The starting design was a 124-residue nanobody modelled against a pyruvate kinase sequence from Bacillota, possibly a single domain of that protein. It sat across two surfaces of the target, a helix near the C-terminus and a neighbouring set of strands.

Target sequence: MKKGIIDRFEGDIAVVEFEDKTHEDIPNEKLPPGVQEGDVLIIEKDSIKLDKKETKRLRDEIESLMDELFK

Starting nanobody sequence: QVQLQESGGGLVQPGGSLRLSCAASGFTISGYWMSWVRQAPEKGLEWVSTISDGGGTTYYKDSVKGRFTVSRDNAKNTLYLQMNSLKPEDAAQYYCARLLDVSPWHISGADALRGQGTQVTVSS

Here is the predicted structure of the unmutated complex.
């Protein structure tokens, strides 16, 4: 099990960034419907799922950190 | 020499719009998360908006959500802030900033290069 974030879409693929800063191209057809840039994916051998809870948690964490960084 | 240069500020009436630009030289913005920050007279810096290095993810301070839009044009090496529905409390010197050591997974108190700023004044 591996977590990635959709960095961008290029044609019929999504470019996904992993925690080690590596990227992987994943065909859009393998992705859950309705995924967007910035969404967190749980990637397993046989499935790719949207982690809505982690997506929100990371977004909230980033916004909070930006408030602290520039104070 | 590495530089950020903000422009596009000015005087506008409440409810008006401005588009700020931040031109980078000496480096390419494509590899960096970029932010807009602002400072009103006799106040500290306030974070306004951040955009990821690919441009796919944007973040906003609650007070500007729905009114401001951050974007980037890597071909022109330029960051933008579209400001709509401007309010008197938005009046400030606006700076763009380059962030180091930031990714969606690893966000630390990284060093931030800033430009000289551009002034936004909102008055009726």
């Amino acid at each position: 099990m591996k977590k990635g974030i959709i960095d961008r879409f290029e044609g019929d693929i999504a470019v996904v960034e992993f925690e080690d800063k590596t990227h992987e191209d994943i065909p859009n057809e393998k992705l859950p419907p309705g995924v967007q840039e910035g969404d967190v994916l749980i990637i397993e051998k046989d499935s790719i799922k949207l982690d809505k809870k982690e997506t929100k948690r990371l977004r909230d964490e980033i916004e909070s950190l930006m408030d602290e960084l520039f104070k | 020499q590495v530089q950020l240069q903000e422009s596009g500020g000015g005087l506008v009436q409440p409810g008006g719009s401005l588009r700020l630009s931040c031109a980078a030289s000496g480096f390419t913005i494509s590899g960096y998360w970029m932010s807009w920050v602002r400072q009103a007279p006799e106040k500290g810096l306030e974070w306004v908006s951040t955009i990821s290095d690919g441009g796919g993810t944007t973040y906003y301070k609650d007070s500007v959500k729905g009114r401001f839009t951050v974007s980037r044009d890597n071909a022109k090496n330029t960051l933008y802030l579209q400001m709509n529905s401007l309010k008197p409390e938005d009046a400030a010197q606006y700076y763009c900033a380059r962030l180091l050591d930031v990714s969606p997974w690893h966000i630390s108190g990284a060093d931030a290069l800033r430009g000289q700023g551009t002034q936004v004044t909102v008055s009726s």

Residues are numbered sequentially along each chain, not by an antibody scheme. On the helix, binder Y59 lay against target R59, I62 and E63, and framework residue W47 against target E63, M66, D67 and F70. Binder S35, V37, A97 and L99 also gathered around target F70, while binder K61 and K65 formed salt bridges with target D67 and E63, respectively. The binder's CDR3 reached the strands through P104 and W105. All structures and shifts in binding described here were computed, and none was measured. Each trial altered the best design so far, called the reference.

The first trial made the change T57V in CDR2, where threonine only grazed target E37, G38 and R59. Following this change, the binder was predicted to hold the target more tightly, and it became the reference. Valine settled against target G38, although binder W33 lost contact with target I62. Exchanging a hydroxyl for a methyl probably suited the close approach that a glycine allows.

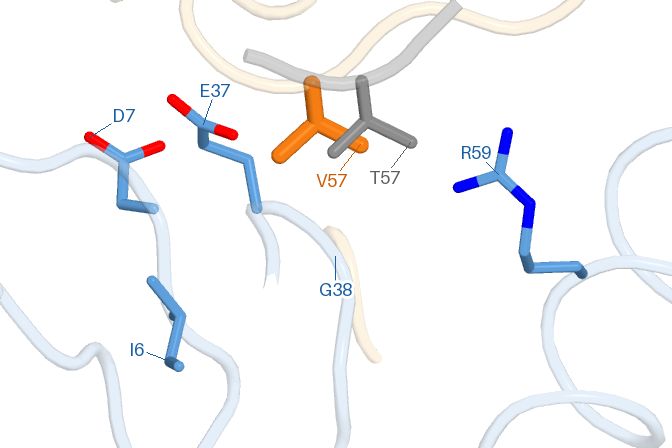
T57V near target I6, D7, E37, G38 and R59, with the old side chain in gray, the new one in orange and target residues in blue. In every panel, a dashed line is a polar contact in that particular model; the text follows the consensus of the predictions, so the two can differ.

Y59K replaced the CDR2 tyrosine that rested on target R59, I62 and E63. Set against the reference, the variant was far inferior in predicted binding. It could not be placed on the target with confidence, so no new contacts could be read. A flexible, charged lysine presumably could not supply the broad face that the ring laid on the helix.

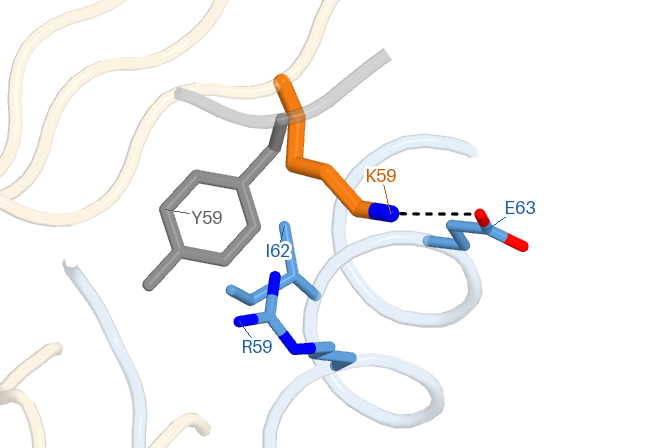
Y59K, shown with target R59, I62 and E63.

In CDR3, A110S added a hydroxyl to an alanine that lay against target L69. The change likely left complex formation about as favorable as before, and it was not kept. Serine only brushed that leucine, while binder I107 gained contact with target E61 and binder D111 with target F70. These small shifts may have cancelled out.

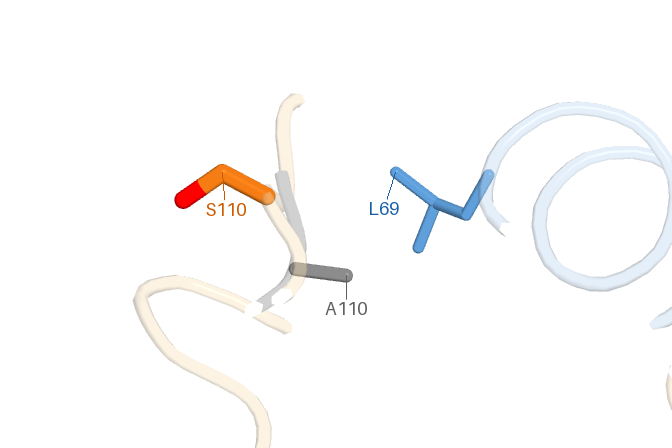
A110S beside target L69.

G109A altered the adjacent glycine, which scarcely reached target L69. The prediction showed no real difference from the reference, so glycine stayed. The new methyl did rest on the leucine, but so small an addition apparently mattered little.

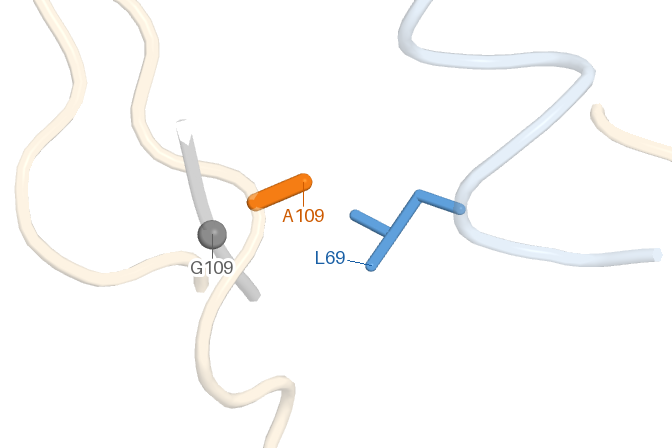
G109A beside target L69.

W105K exchanged a CDR3 tryptophan that covered target K3, G4, I5, F18 and E19 and hydrogen-bonded to the backbone of target E17. The computed effect on binding was unfavorable. Lysine found no lasting partner, and binder W47 lost target D67, though binder W33 regained target I62. This strand surface seemed to suit a wide, flat ring better than a positive charge, despite its acidic residues.

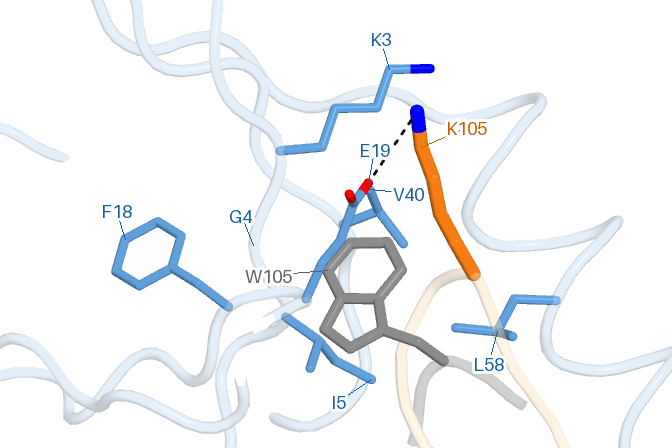
W105K among target K3, G4, I5, F18 and E19.

Y59E put a glutamate in place of the tyrosine spanning target R59, I62 and E63. The change compromised predicted affinity, and no reliable arrangement of the complex emerged. Glutamate could in principle pair with target R59, but any such attraction apparently failed to repay the loss of the ring.

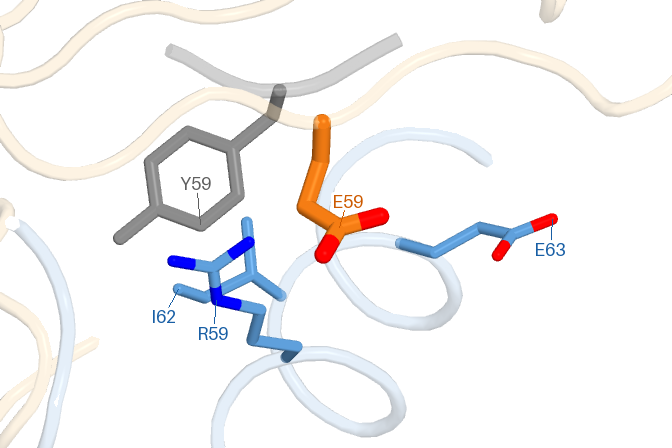
Y59E, shown with target R59, I62 and E63.

I107F enlarged a CDR3 isoleucine that, in the reference, touched target I62 and M66. The resulting binder was expected to bind about as tightly as the reference, which was retained. Phenylalanine lay on target L65 instead, and binder A112 gained contact with target F70. One hydrophobic contact on the helix seemed to have been traded for another of similar worth.

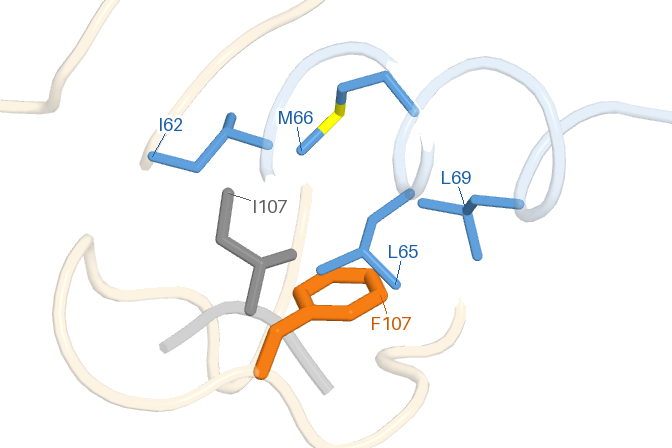
I107F near target I62, L65, M66 and L69.

G56L gave a side chain to a CDR2 glycine that lightly touched target D7 and E37. Compared with the reference, its modelled binding was inferior. Leucine made contact with target E37, but an acidic residue is a poor partner for a hydrocarbon group. The loop may also have depended on the backbone freedom of glycine.

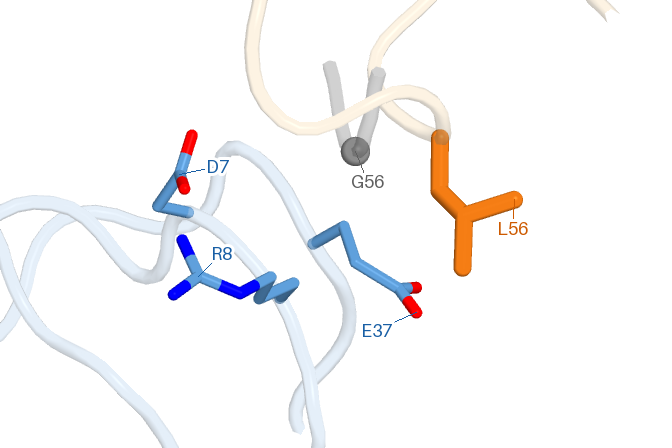
G56L near target D7, R8 and E37.

The next trial combined V57T+T58D+W105Y. Binder V57 had rested on target G38, T58 had made a backbone hydrogen bond with target R59, and W105 had covered the strands. Together the changes likely disfavored complex formation. Threonine made only glancing contacts, whereas aspartate preserved the backbone bond. Tyrosine lay on target I5, F18 and E19 and bonded to the backbone of target K3 rather than E17, and binder W33 reached target M66. Looser packing at binder positions 57 and 105 was a plausible cause, though the effects could not be separated.

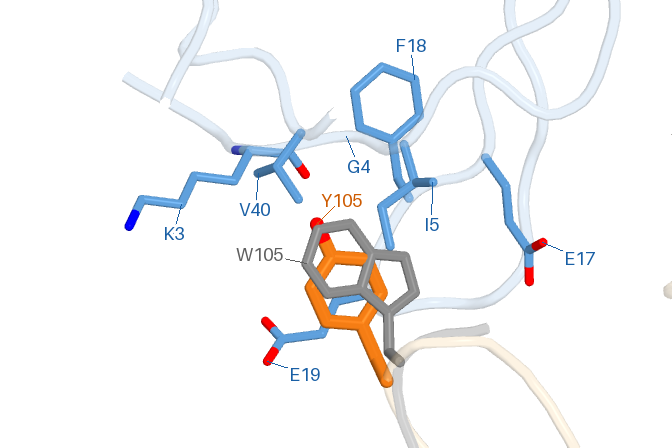
W105Y among target K3, I5, E17, F18 and E19.

T58W+W105I+G109I again altered the threonine bonded to target R59 and the tryptophan on the strands, along with the glycine near target L69. The prediction was a regression from the reference, with no dependable placement of the binder. Losing the tryptophan at position 105 may have contributed, as may the added bulk at either of the other sites.

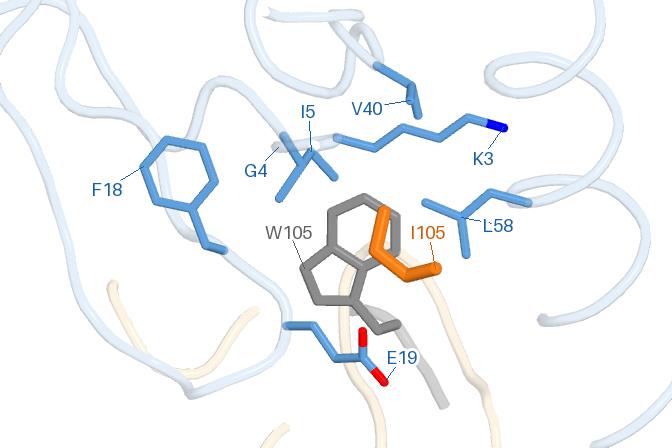
W105I, shown with target K3, G4, I5, F18 and E19.

Y59L substituted leucine for the tyrosine lying across target R59, I62 and E63. Its computed effect on binding was strongly unfavorable, and the geometry of the complex was left uncertain. Taken with the lysine and glutamate variants, this suggested that the site called for the shape and reach of tyrosine, perhaps including its hydroxyl, and that hydrophobicity alone was insufficient.

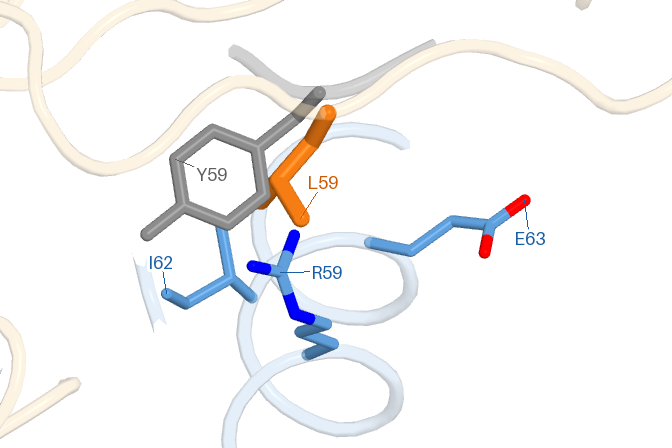
Y59L, shown with target R59, I62 and E63.

L99F changed a CDR3 leucine in contact with target M66 and F70, and it reduced predicted affinity. Phenylalanine kept the same partners. Elsewhere, binder S52 gained a hydrogen bond to target D7 and binder D101 a salt bridge with target K21, while binder D53 came close to the like-charged target E17. These mixed contacts did not clearly explain the result, although the larger ring may have crowded the helix.

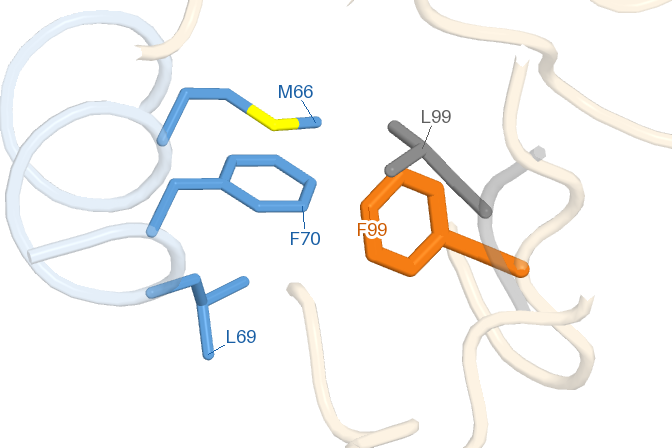
L99F near target M66, L69 and F70.

T50I+G56E+A110R replaced a threonine lying on target M66, the glycine beside target D7 and E37, and the alanine on target L69. After these changes the binder was predicted to bind less tightly, and its position on the target was unresolved. Repulsion between the new glutamate and the target's acidic residues was one possible cause, but no single change could be blamed.

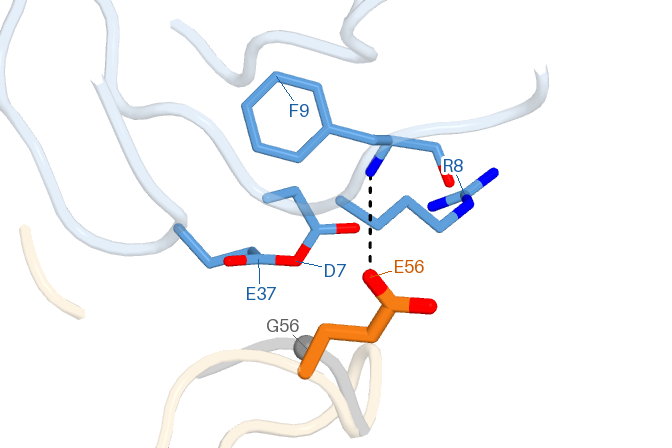
G56E, shown with target D7, R8, F9 and E37.

V57T+P104N+I107S altered the valine on target G38, the proline on target I5 and E17, and the isoleucine on target I62 and M66. Against the reference, this variant's modelled binding was far inferior, and no trustworthy bound structure was obtained. Each change put a polar group where a nonpolar one had been, which may have weakened packing on helix and strands at once.

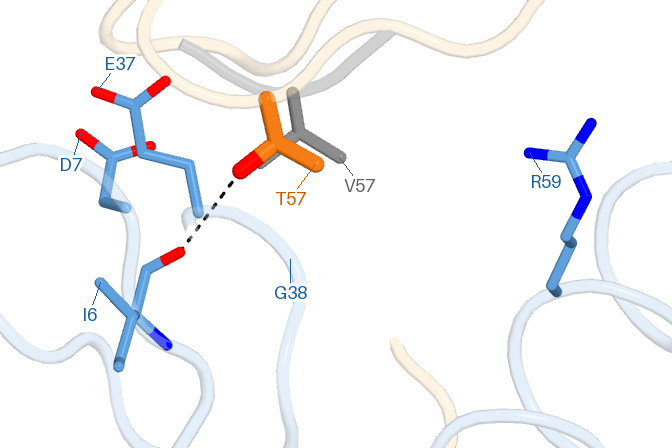
V57T, shown with target I6, D7, E37, G38 and R59.

Y59D placed aspartate where tyrosine met target R59, I62 and E63. The change likely disfavored complex formation by a wide margin, and the contacts could not be assigned reliably. A short, charged side chain would be expected to leave target I62 uncovered, consistent with the other replacements of this ring.

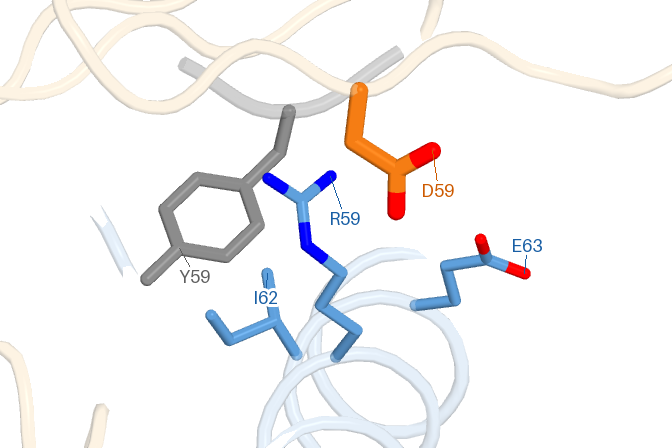
Y59D, shown with target R59, I62 and E63.

P104F replaced the CDR3 proline that touched target I5 and E17. The prediction was a large improvement, and this design, carrying T57V+P104F, became the reference. Phenylalanine kept those partners and extended to target D7, while binder W33 gained target M66 and binder D111 gained target F70. The ring probably covered more of the strand surface, and removing proline may also have let the loop settle differently.

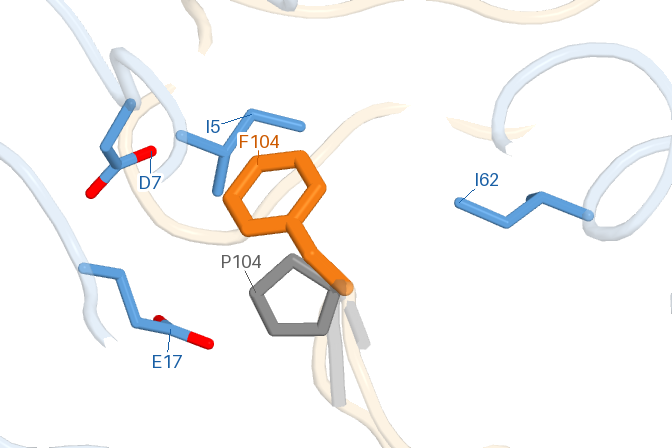
P104F near target I5, D7, E17 and I62.

F104G+H106T+I107L changed that phenylalanine, a histidine skimming target K21, and the isoleucine now touching target I62, L65 and M66. The computed effect was strongly unfavorable. Glycine offered only a backbone hydrogen bond to target E17, threonine still skimmed target K21, and leucine retained target I62 and L65. Binder W33, S103 and D111 lost their respective contacts with target M66, K21 and F70. Removal of the ring was the likeliest cause, although this trial did not isolate it.

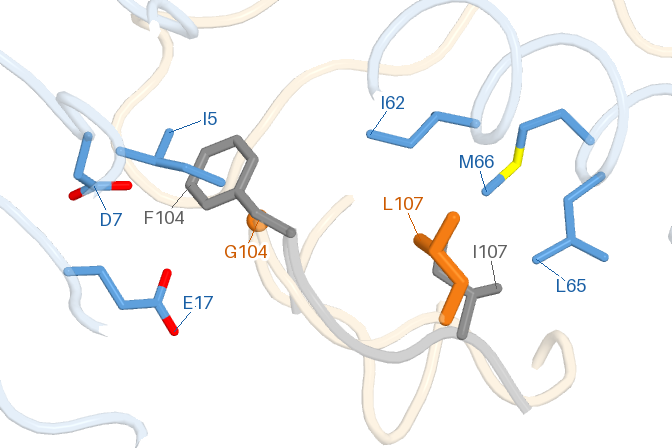
F104G and I107L with target I5, D7, E17, I62, L65 and M66.

D101N+H106Q+I107L altered two CDR3 residues at the fringe of target K21, together with the isoleucine on target I62, L65 and M66. The combination boosted predicted affinity and became the reference. Asparagine had no persistent contact, glutamine remained marginal, and leucine lay along target E61, I62 and L65. Binder A110 gained target L65 and L69, W33 moved from target M66 to I62, and D111 left target F70. Binder D62 also no longer sat near the like-charged target E63. Better seating on the helix and less repulsion may have helped, but the credit belonged to the set as a whole.

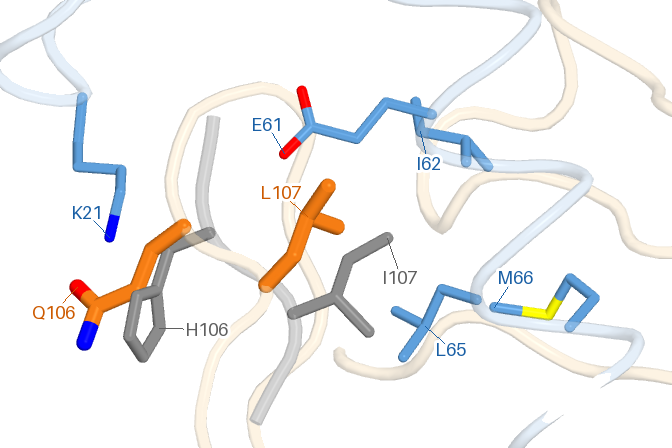
I107L and H106Q with target K21, E61, I62, L65 and M66.

T50F enlarged the CDR2 threonine that rested on target M66. With this change the binder was expected to bind less tightly than the reference. Phenylalanine reached target I62 and E63 as well as M66, binder L45 met target F70, and binder W47 hydrogen-bonded to target D67. However, binder S35 and W47 lost target F70, and binder Y59 lost target E63. The ring seemed to gain its contacts by disturbing its neighbours.

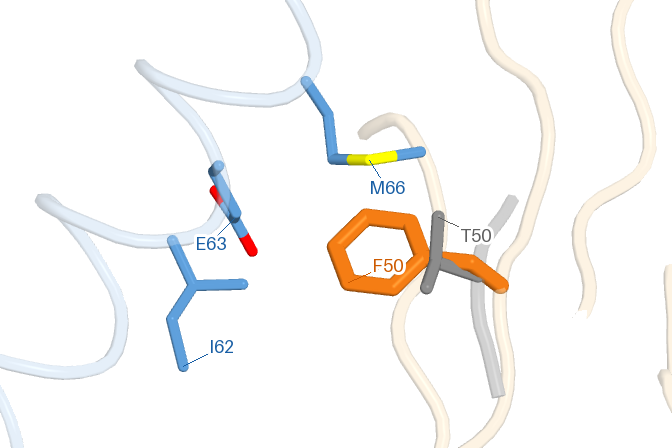
T50F near target I62, E63 and M66.

The best design overall carried T57V+D101N+P104F+H106Q+I107L. Its predicted binding was far better than that of the starting design, and its interface was modelled with confidence.

Final nanobody sequence: QVQLQESGGGLVQPGGSLRLSCAASGFTISGYWMSWVRQAPEKGLEWVSTISDGGGVTYYKDSVKGRFTVSRDNAKNTLYLQMNSLKPEDAAQYYCARLLNVSFWQLSGADALRGQGTQVTVSS

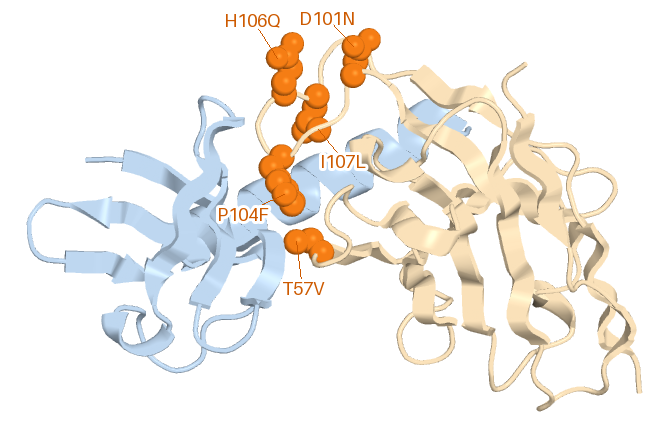
The whole final complex, with the target in pale blue, the binder in pale orange and the side chains that differ from the start as orange spheres.

The predictions favored a binder that covered both the strands and the helix with well-fitted, largely nonpolar side chains. On the strands, this meant aromatic rings around target I5, namely binder F104 and W105, with a compact valine at binder position 57 against target G38. On the helix, it meant tyrosine at binder position 59 and a hydrophobic residue at 107, where isoleucine, phenylalanine and leucine were all accommodated. The moderately sized binder T50 and L99 suited the region of target M66 and F70. Binder W47 and the salt bridge from binder K61 to target D67 were still in place at the end, though neither was tested, and small changes at binder positions 109 and 110 made little difference. The predictions argued against replacing binder Y59 or W105, stripping the ring from 104, putting phenylalanine at 50 or 99, or giving G56 a bulky or acidic side chain beside target D7 and E37.